Antibody Fv design against a BsuPI domain protein

The target was an intracellular proteinase inhibitor BsuPI domain-containing protein from Bacteroidota.

Target sequence (residues unprefixed below): MSNESLNIKLLVSSDTLKLSEVADFMIGLNVTNESDSPVYFNISETELYVNDKKNIAWDLAVQNGTIINLKVQPGKSKTVQWPLGDALFEQTGNIRVELRWKETVQRKEITVSK

Starting Fv (heavy chain H:, light chain L:, each numbered sequentially): VH: QVQLQQSRAELARPGASVKMSCKASGYIFTLYRTQWVKQRPGQALEWIGYIRLPSVRKKNNQKFKDKATLTADKSSSTAYMQLSSLTSDDSAVYYCARDLLAAEYWGQGTTLTVSS VL: DIVLTQSPAILSVTPGDSVSLSCRASQSVWFNVHWYQQRSHESPRLLITYADIQESGIPSRFSGNGSGTDFTLNINSVETEDFGMYFCQQQLRFPWTFGGGTKLEIK

A model of the two together, with the target as the first chain:
Amino acid sequence: MSNESLNIKLLVSSDTLKLSEVADFMIGLNVTNESDSPVYFNISETELYVNDKKNIAWDLAVQNGTIINLKVQPGKSKTVQWPLGDALFEQTGNIRVELRWKETVQRKEITVSK
Amino acid sequence: QVQLQQSRAELARPGASVKMSCKASGYIFTLYRTQWVKQRPGQALEWIGYIRLPSVRKKNNQKFKDKATLTADKSSSTAYMQLSSLTSDDSAVYYCARDLLAAEYWGQGTTLTVSS
Amino acid sequence: DIVLTQSPAILSVTPGDSVSLSCRASQSVWFNVHWYQQRSHESPRLLITYADIQESGIPSRFSGNGSGTDFTLNINSVETEDFGMYFCQQQLRFPWTFGGGTKLEIK
């Protein structure tokens, strides 16, 4: 029931960047509540994979301090983004970034050039 | 427990350079940025820049690009900031902080006094 | 540069009062505002991240709200240890910037 009421979107600030500009890269989530009542989204249940490897910096970001739930009012959205590009991209190439939450999988492909 | 231990207070003359340190413990140094912040007495905080290892990543506030040089040593988990061509305007407390989302943990500060 | 304007500059209160501190950004920073406390002669301490997320170990009397350009730090029932400086910060756009601060002082 609660899973059907939430629409989760992986957000990236760009699908291309130079390796020297990775610090400007923002990554995060948009969570939309499609139901009639407030819903809490537990962001710590998400995982991020970069070229099929689980990203530790994402895990640390979503478990920071008392971050456990995002309250989303009926019919509204909430967006969180973090400047994690310097922890995601170490090499040039076509980098697959994949957000996983329960059965939901969202992918973005980021082209990183010199 | 997370700790950032900063080097002792510095007294310098105009035109000199100083190098401060920020030794991290209680966490994996390469997973986080170390940012540096300036605060003159009674003034607001001013962001200088950050450094992250192991692929050295830096960002500097343009205001400080010719003033502050950020380096770090992975083996000692220590970040450094060198301030060059010192003037009395450089007299301040300088903080390092561990950063992932925000400045989560702060060092105790290093006081720099520049006097003729 | 994104300018963060904090108001009031000085807020004089009696312990037990509830107060709100304002931070206004010169352009949208979405939710990317963080609040720090700095007591006299101490390092800053992170209170609130991403506008409304309380850091671990921070008393529940501190709360935040806002998005876009207008942000508020609330302190319910001010205690004597709460007096000091409060700064907001954005980390959305380089250079990262702090507000000028609000001094919370005893009336």

All structures and binding changes described here were computed predictions, and none was measured in the lab.

Variant 1. H:R33L+H:L100T replaced an arginine that formed a salt bridge with D86 and hydrogen-bonded to the P83 backbone, and a leucine lying against L60, A61 and L84. Predicted affinity fell far below that of the starting design, which remained the running best. The variant could not be placed reliably on the target. Losing the charge pair or the hydrophobic cover could each have been responsible.

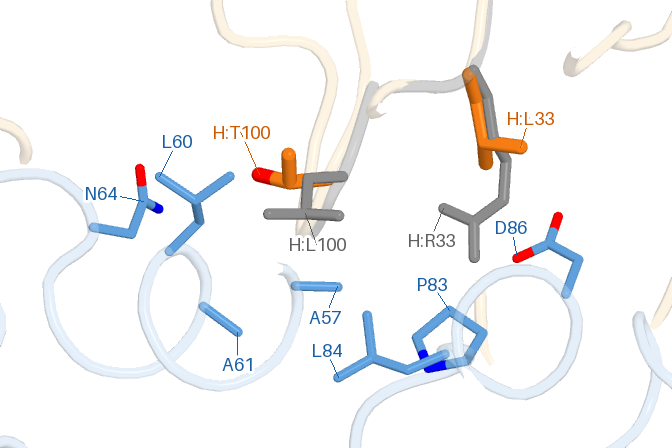
H:R33L+H:L100T overlaid on the earlier pose, with old side chains gray, new ones orange, and target residues, including L60, A61, P83 and D86, blue. In every panel, a dashed line is a polar contact in that particular model; only those that persist from model to model count as bonds in the text.

Variant 2. L:I53M+L:Q54H changed an isoleucine touching I67 and a glutamine whose backbone hydrogen-bonded to T66. The pair was predicted to roughly preserve the affinity of the running best and was not kept. L:M53 reached both I67 and I68, while L:H54 only grazed I67. The added nonpolar contact may have offset the lost bond.

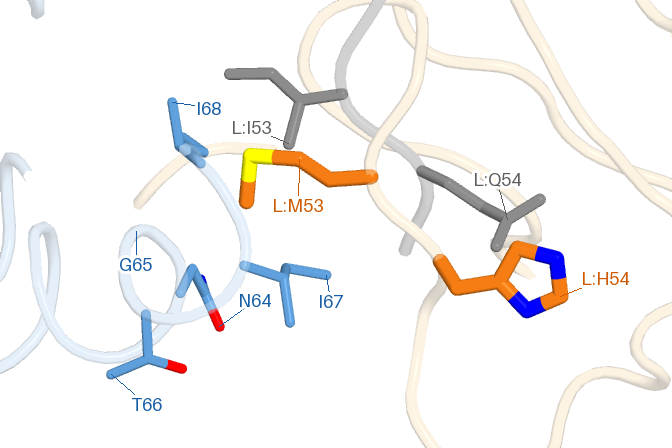
L:I53M+L:Q54H beside target T66, I67 and I68.

Variant 3. H:R52Q+H:L101N altered an arginine that contacted D86 and A87, bonding to the D86 backbone, and a leucine resting on A61 and W82. Modelling suggested far poorer binding, and the running best stood. No dependable binding geometry emerged. A polar asparagine probably suited the nonpolar A61/W82 surface badly, although its effect was not isolated.

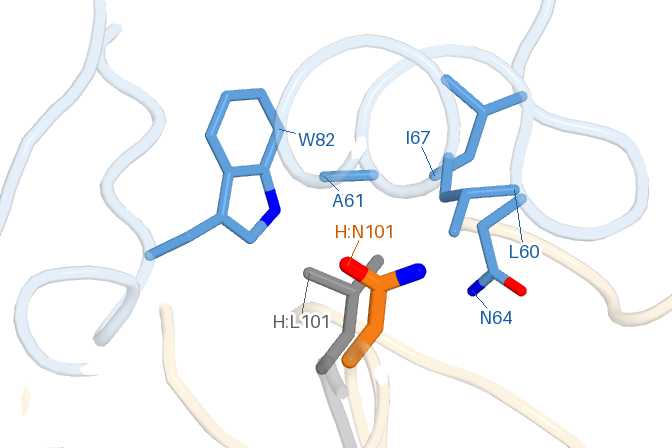
H:L101N overlaid on the earlier pose near target L60, A61 and W82.

Variant 4. H:Y32I+L:F94Y changed the rings that met L60 and A23/D24, respectively. Relative to the running best, the predicted interaction was much weaker, and both mutations were dropped. The modelled complex was too uncertain for contacts to explain the loss.

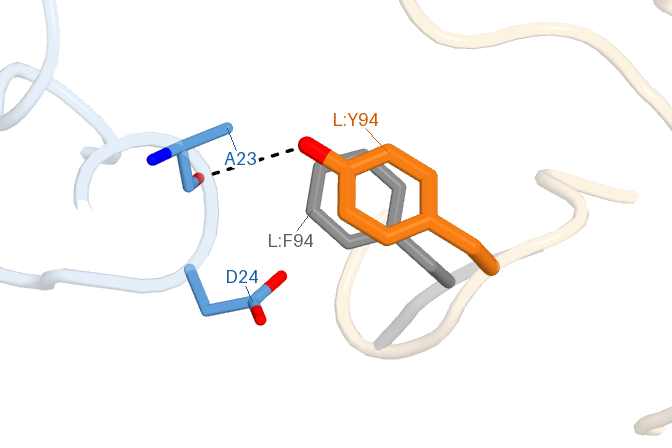
L:F94Y with target A23 and D24.

Variant 5. H:R33L+L:S56D replaced the arginine at P83 and D86 together with a serine touching G65. The binder's predicted hold loosened greatly, so the running best stayed. There was no trustworthy pose to inspect. Variants 1 and 5 shared H:R33L, which pointed to a need for arginine here, as leucine can supply neither its charge nor its hydrogen bond.

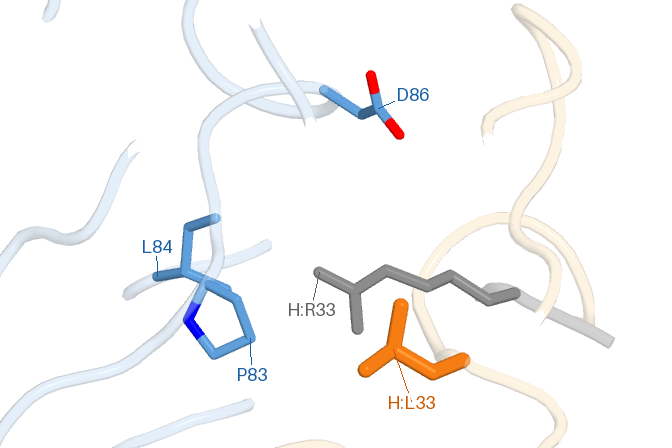
H:R33L with target P83, L84 and D86.

Variant 6. H:Y32L+L:D52Y exchanged the tyrosine on L60 and an aspartate paired with K78. Predicted affinity about matched the running best, which was retained. H:L32 still met L60, but L:Y52 found no stable partner. H:K59 also lost A23 and its salt bridge to D24, and L:F94 lost A23. L60 apparently did not require an aromatic neighbour, and the K78 salt bridge seemed dispensable.

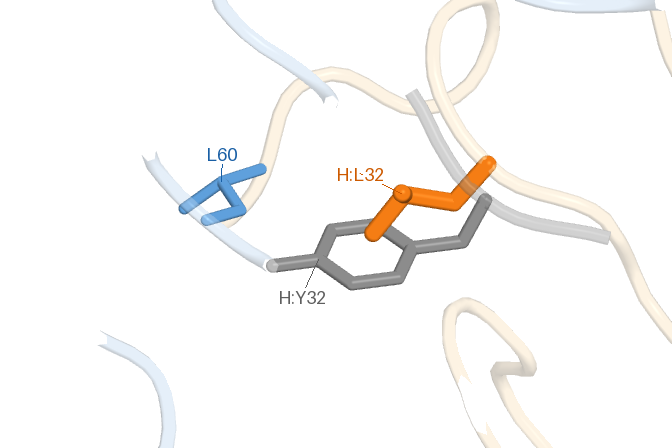
H:Y32L beside target L60.

Variant 7. H:R57S+L:Y50F changed an arginine against V22 and D86 and a tyrosine against Q81 and W82, which hydrogen-bonded to the D86 and Q81 backbones, respectively. The mutations were predicted to leave affinity near that of the running best and were not adopted. H:S57 hydrogen-bonded to D86, and L:F50 lay against T66, I68 and W82, while H:K59 and L:F94 lost touch with A23. The new contacts plausibly compensated for the old.

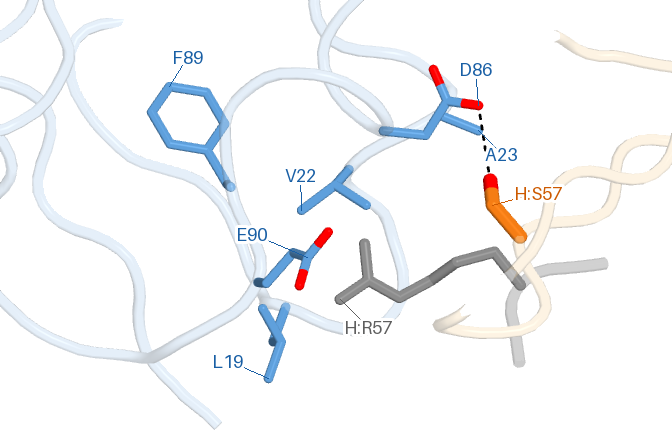
H:R57S near target V22, A23 and D86.

Variant 8. L:Y50S+L:F94Y replaced the tyrosine at Q81 and W82 and the phenylalanine at A23 and D24. The calculation suggested poorer binding than the running best, and the variant was discarded. Its placement was uncertain. Serine may have been too small to cover W82, but L:F94Y, shared with variant 4, was also suspect.

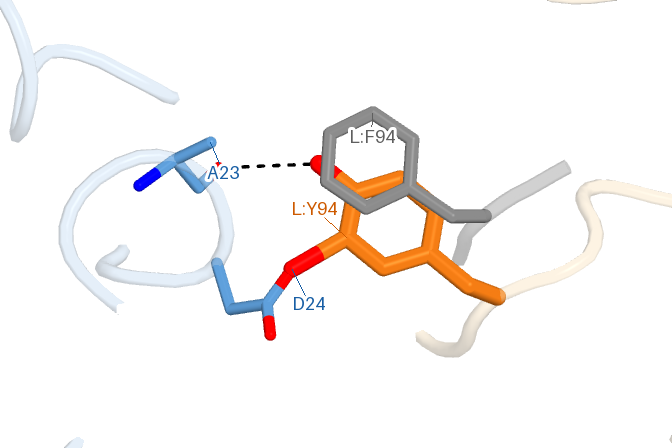
L:F94Y next to target A23 and D24.

Variant 9. H:L101M+L:F94W changed the leucine on A61 and W82 and the phenylalanine on A23 and D24. The modelled interaction became stronger, making this the running best. H:M101 kept both partners and added W58 and V62, while L:W94 hydrogen-bonded to the A23 backbone and leaned on P83. H:L100 shifted from L60 to A57. Methionine's flexible reach and tryptophan's ring NH could both have helped.

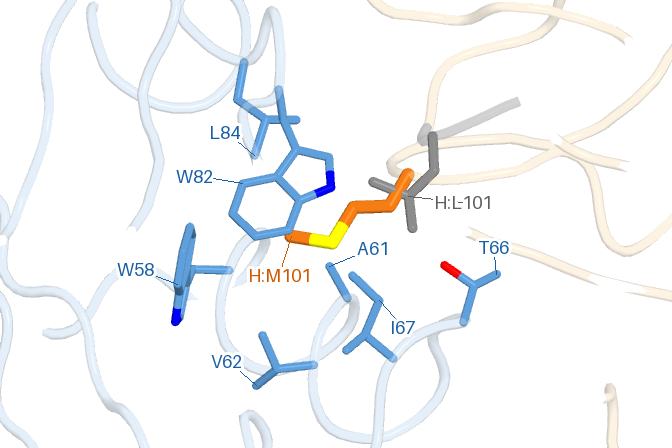
H:L101M among target W58, A61, V62 and W82.

Variant 10. H:Y50F+H:R57N altered a tyrosine hydrogen-bonded to D86 and the arginine touching V22 and D86. The computed hold on the target was essentially unchanged, and the pair was set aside. Both new residues contacted D86, and H:F50 also reached A23, while H:R52 and H:S55 lost polar links to E90. Neither those links nor the tyrosine hydroxyl appeared essential.

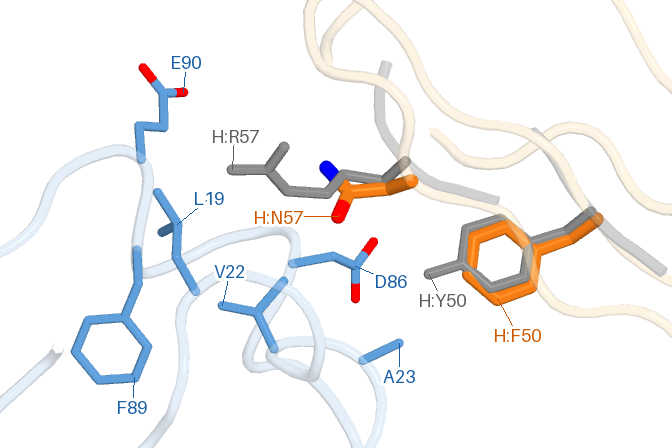
H:Y50F+H:R57N near target V22, A23, D86 and E90.

Variant 11. L:T49E+L:D52G replaced a framework threonine against T66 and the aspartate paired with K78. Expected affinity was about level with the running best, which stayed. L:E49 still touched T66, L:G52 made no lasting contact, and H:M101 lost W58. As in variant 6, the K78 salt bridge seemed to add little, perhaps because water competes well for surface charges.

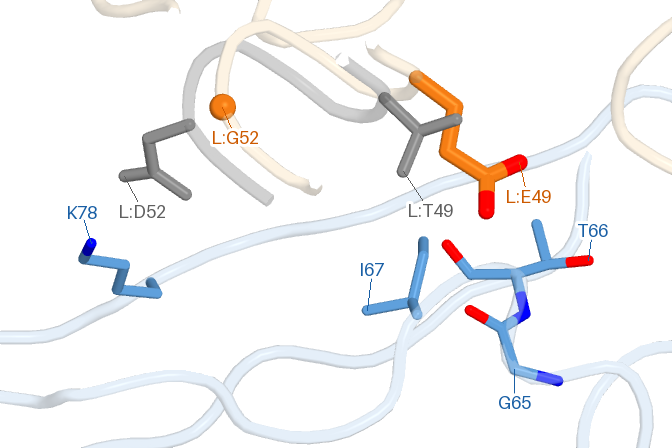
L:T49E+L:D52G with target T66 and K78.

Variant 12. L:N32S+L:W94R changed an asparagine bonded to the Q81 backbone and the tryptophan at A23 and P83. Compared with the running best, they were predicted to reduce affinity and were not kept. L:S32 merely brushed M26. L:R94 formed a salt bridge with D24 as H:K59 lost its own, and packing shifted elsewhere. Swapping D24's partner probably did not repay the lost backbone hydrogen bonds.

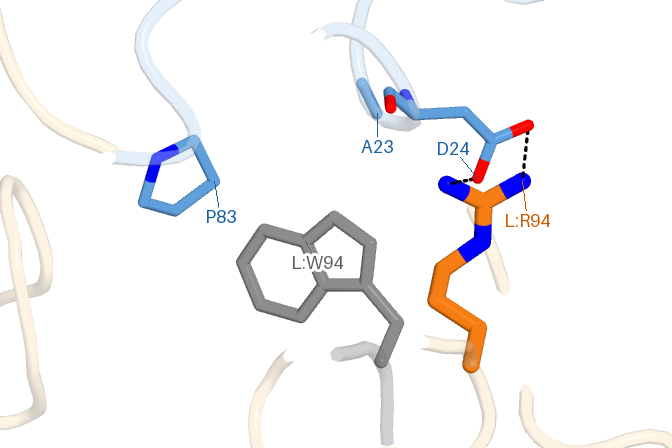
L:W94R with target A23, D24 and P83.

Variant 13. L:D52E+L:E55Y lengthened the acid paired with K78 and replaced a glutamate that skimmed G65 and T66. Modelling suggested better binding, and this became the running best. L:E52 retained the salt bridge, L:Y55 settled against G65, and the L:Q54 backbone regained its bond to T66. A ring lying on glycine's exposed backbone was a plausible benefit, but neither mutation was tested alone.

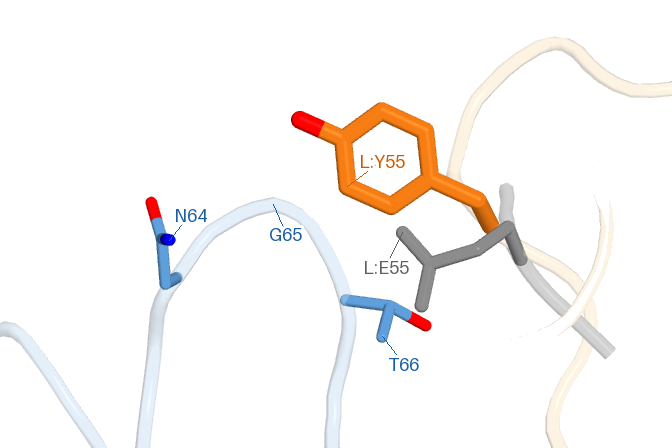
L:E55Y beside target N64, G65 and T66.

Variant 14. H:A103D+L:W30F changed an alanine with no persistent target contact and a tryptophan resting on T79 and Q81. Relative to the running best, the predicted interaction was stronger, and both were carried forward. H:D103 also lacked a steady partner, and L:F30 only just reached T79 and Q81. H:M101 regained V62, but H:L100 lost L84 and L:Q54 lost its T66 bond. These contacts did not explain the gain.

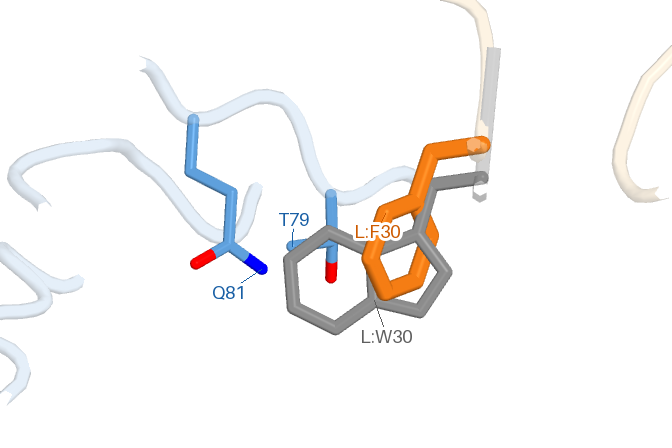
L:W30F with target T79 and Q81.

Variant 15. H:L31Y+H:R52L replaced a leucine on I56 and L60 and an arginine that bonded to the D86 backbone, touched A87 and paired with E90. The binder's predicted hold stayed about the same, and the running best was retained. H:Y31 covered the same residues, while H:L52 kept only packing against D86. A new hydrogen bond from H:R57 to the F89 backbone and renewed contact between H:L100 and L84 may have compensated.

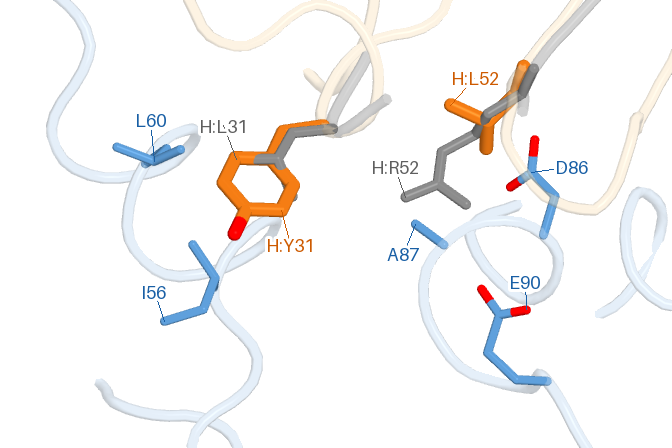
H:L31Y+H:R52L with target I56, L60, D86, A87 and E90.

Variant 16. H:R52L+L:W96F changed the same arginine at D86, A87 and E90, along with a tryptophan on P83. Predicted affinity roughly matched the running best, and neither mutation was adopted. H:L52 touched D86, L:F96 still covered P83, and H:R57 again bonded to the F89 backbone. A smaller ring apparently sufficed. The repeated tolerance of H:R52L also made H:L101N the likelier cause of the loss in variant 3.

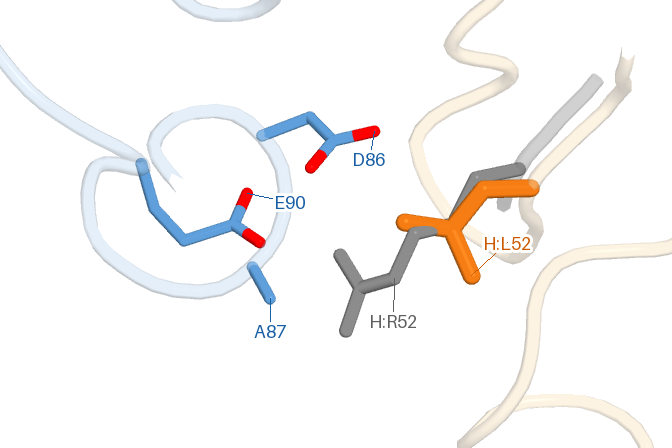
H:R52L beside target D86, A87 and E90.

The overall best was variant 14, carrying H:L101M+H:A103D+L:W30F+L:D52E+L:E55Y+L:F94W. It was predicted to bind far better than the start, with a confidently modelled interface.

Final sequence: VH: QVQLQQSRAELARPGASVKMSCKASGYIFTLYRTQWVKQRPGQALEWIGYIRLPSVRKKNNQKFKDKATLTADKSSSTAYMQLSSLTSDDSAVYYCARDLMADEYWGQGTTLTVSS VL: DIVLTQSPAILSVTPGDSVSLSCRASQSVFFNVHWYQQRSHESPRLLITYAEIQYSGIPSRFSGNGSGTDFTLNINSVETEDFGMYFCQQQLRWPWTFGGGTKLEIK

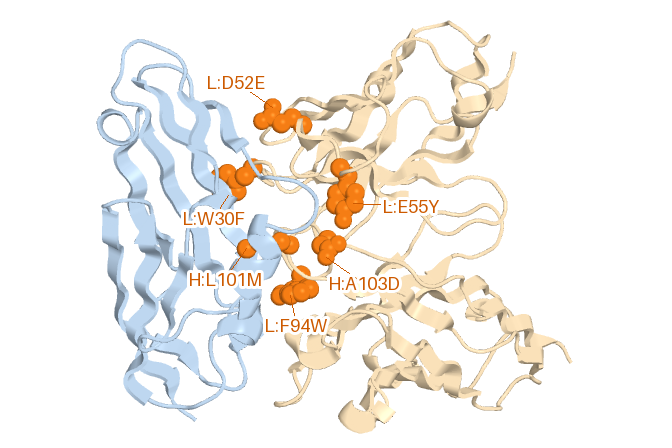
The final complex, with the target pale blue, the binder pale orange and side chains that differ from the start as orange spheres.

Mutations always came in pairs, so preferences at single positions remained inferences. The predictions favored arginine at H:33 against D86 and the P83 backbone, and a long, flexible nonpolar residue such as methionine at H:101 against W58, A61, V62 and W82. Hydrophobic side chains at H:31, H:32 and H:100 covered the helix from I56 to A61. On the light chain, they favored tryptophan at L:94 and asparagine at L:32 for hydrogen bonds to the target backbone, with aromatic rings at L:50 by W82 and L:96 by P83. L:E52 with L:Y55, and H:D103 with L:F30, were favored as pairs.

The salt bridges to K78 and E90 could be given up at little predicted cost. The choices to avoid, judged from the pairs in which they appeared, were leucine at H:33, small polar residues at H:100, H:101 or L:50, isoleucine at H:32, serine at L:32, and tyrosine or arginine at L:94.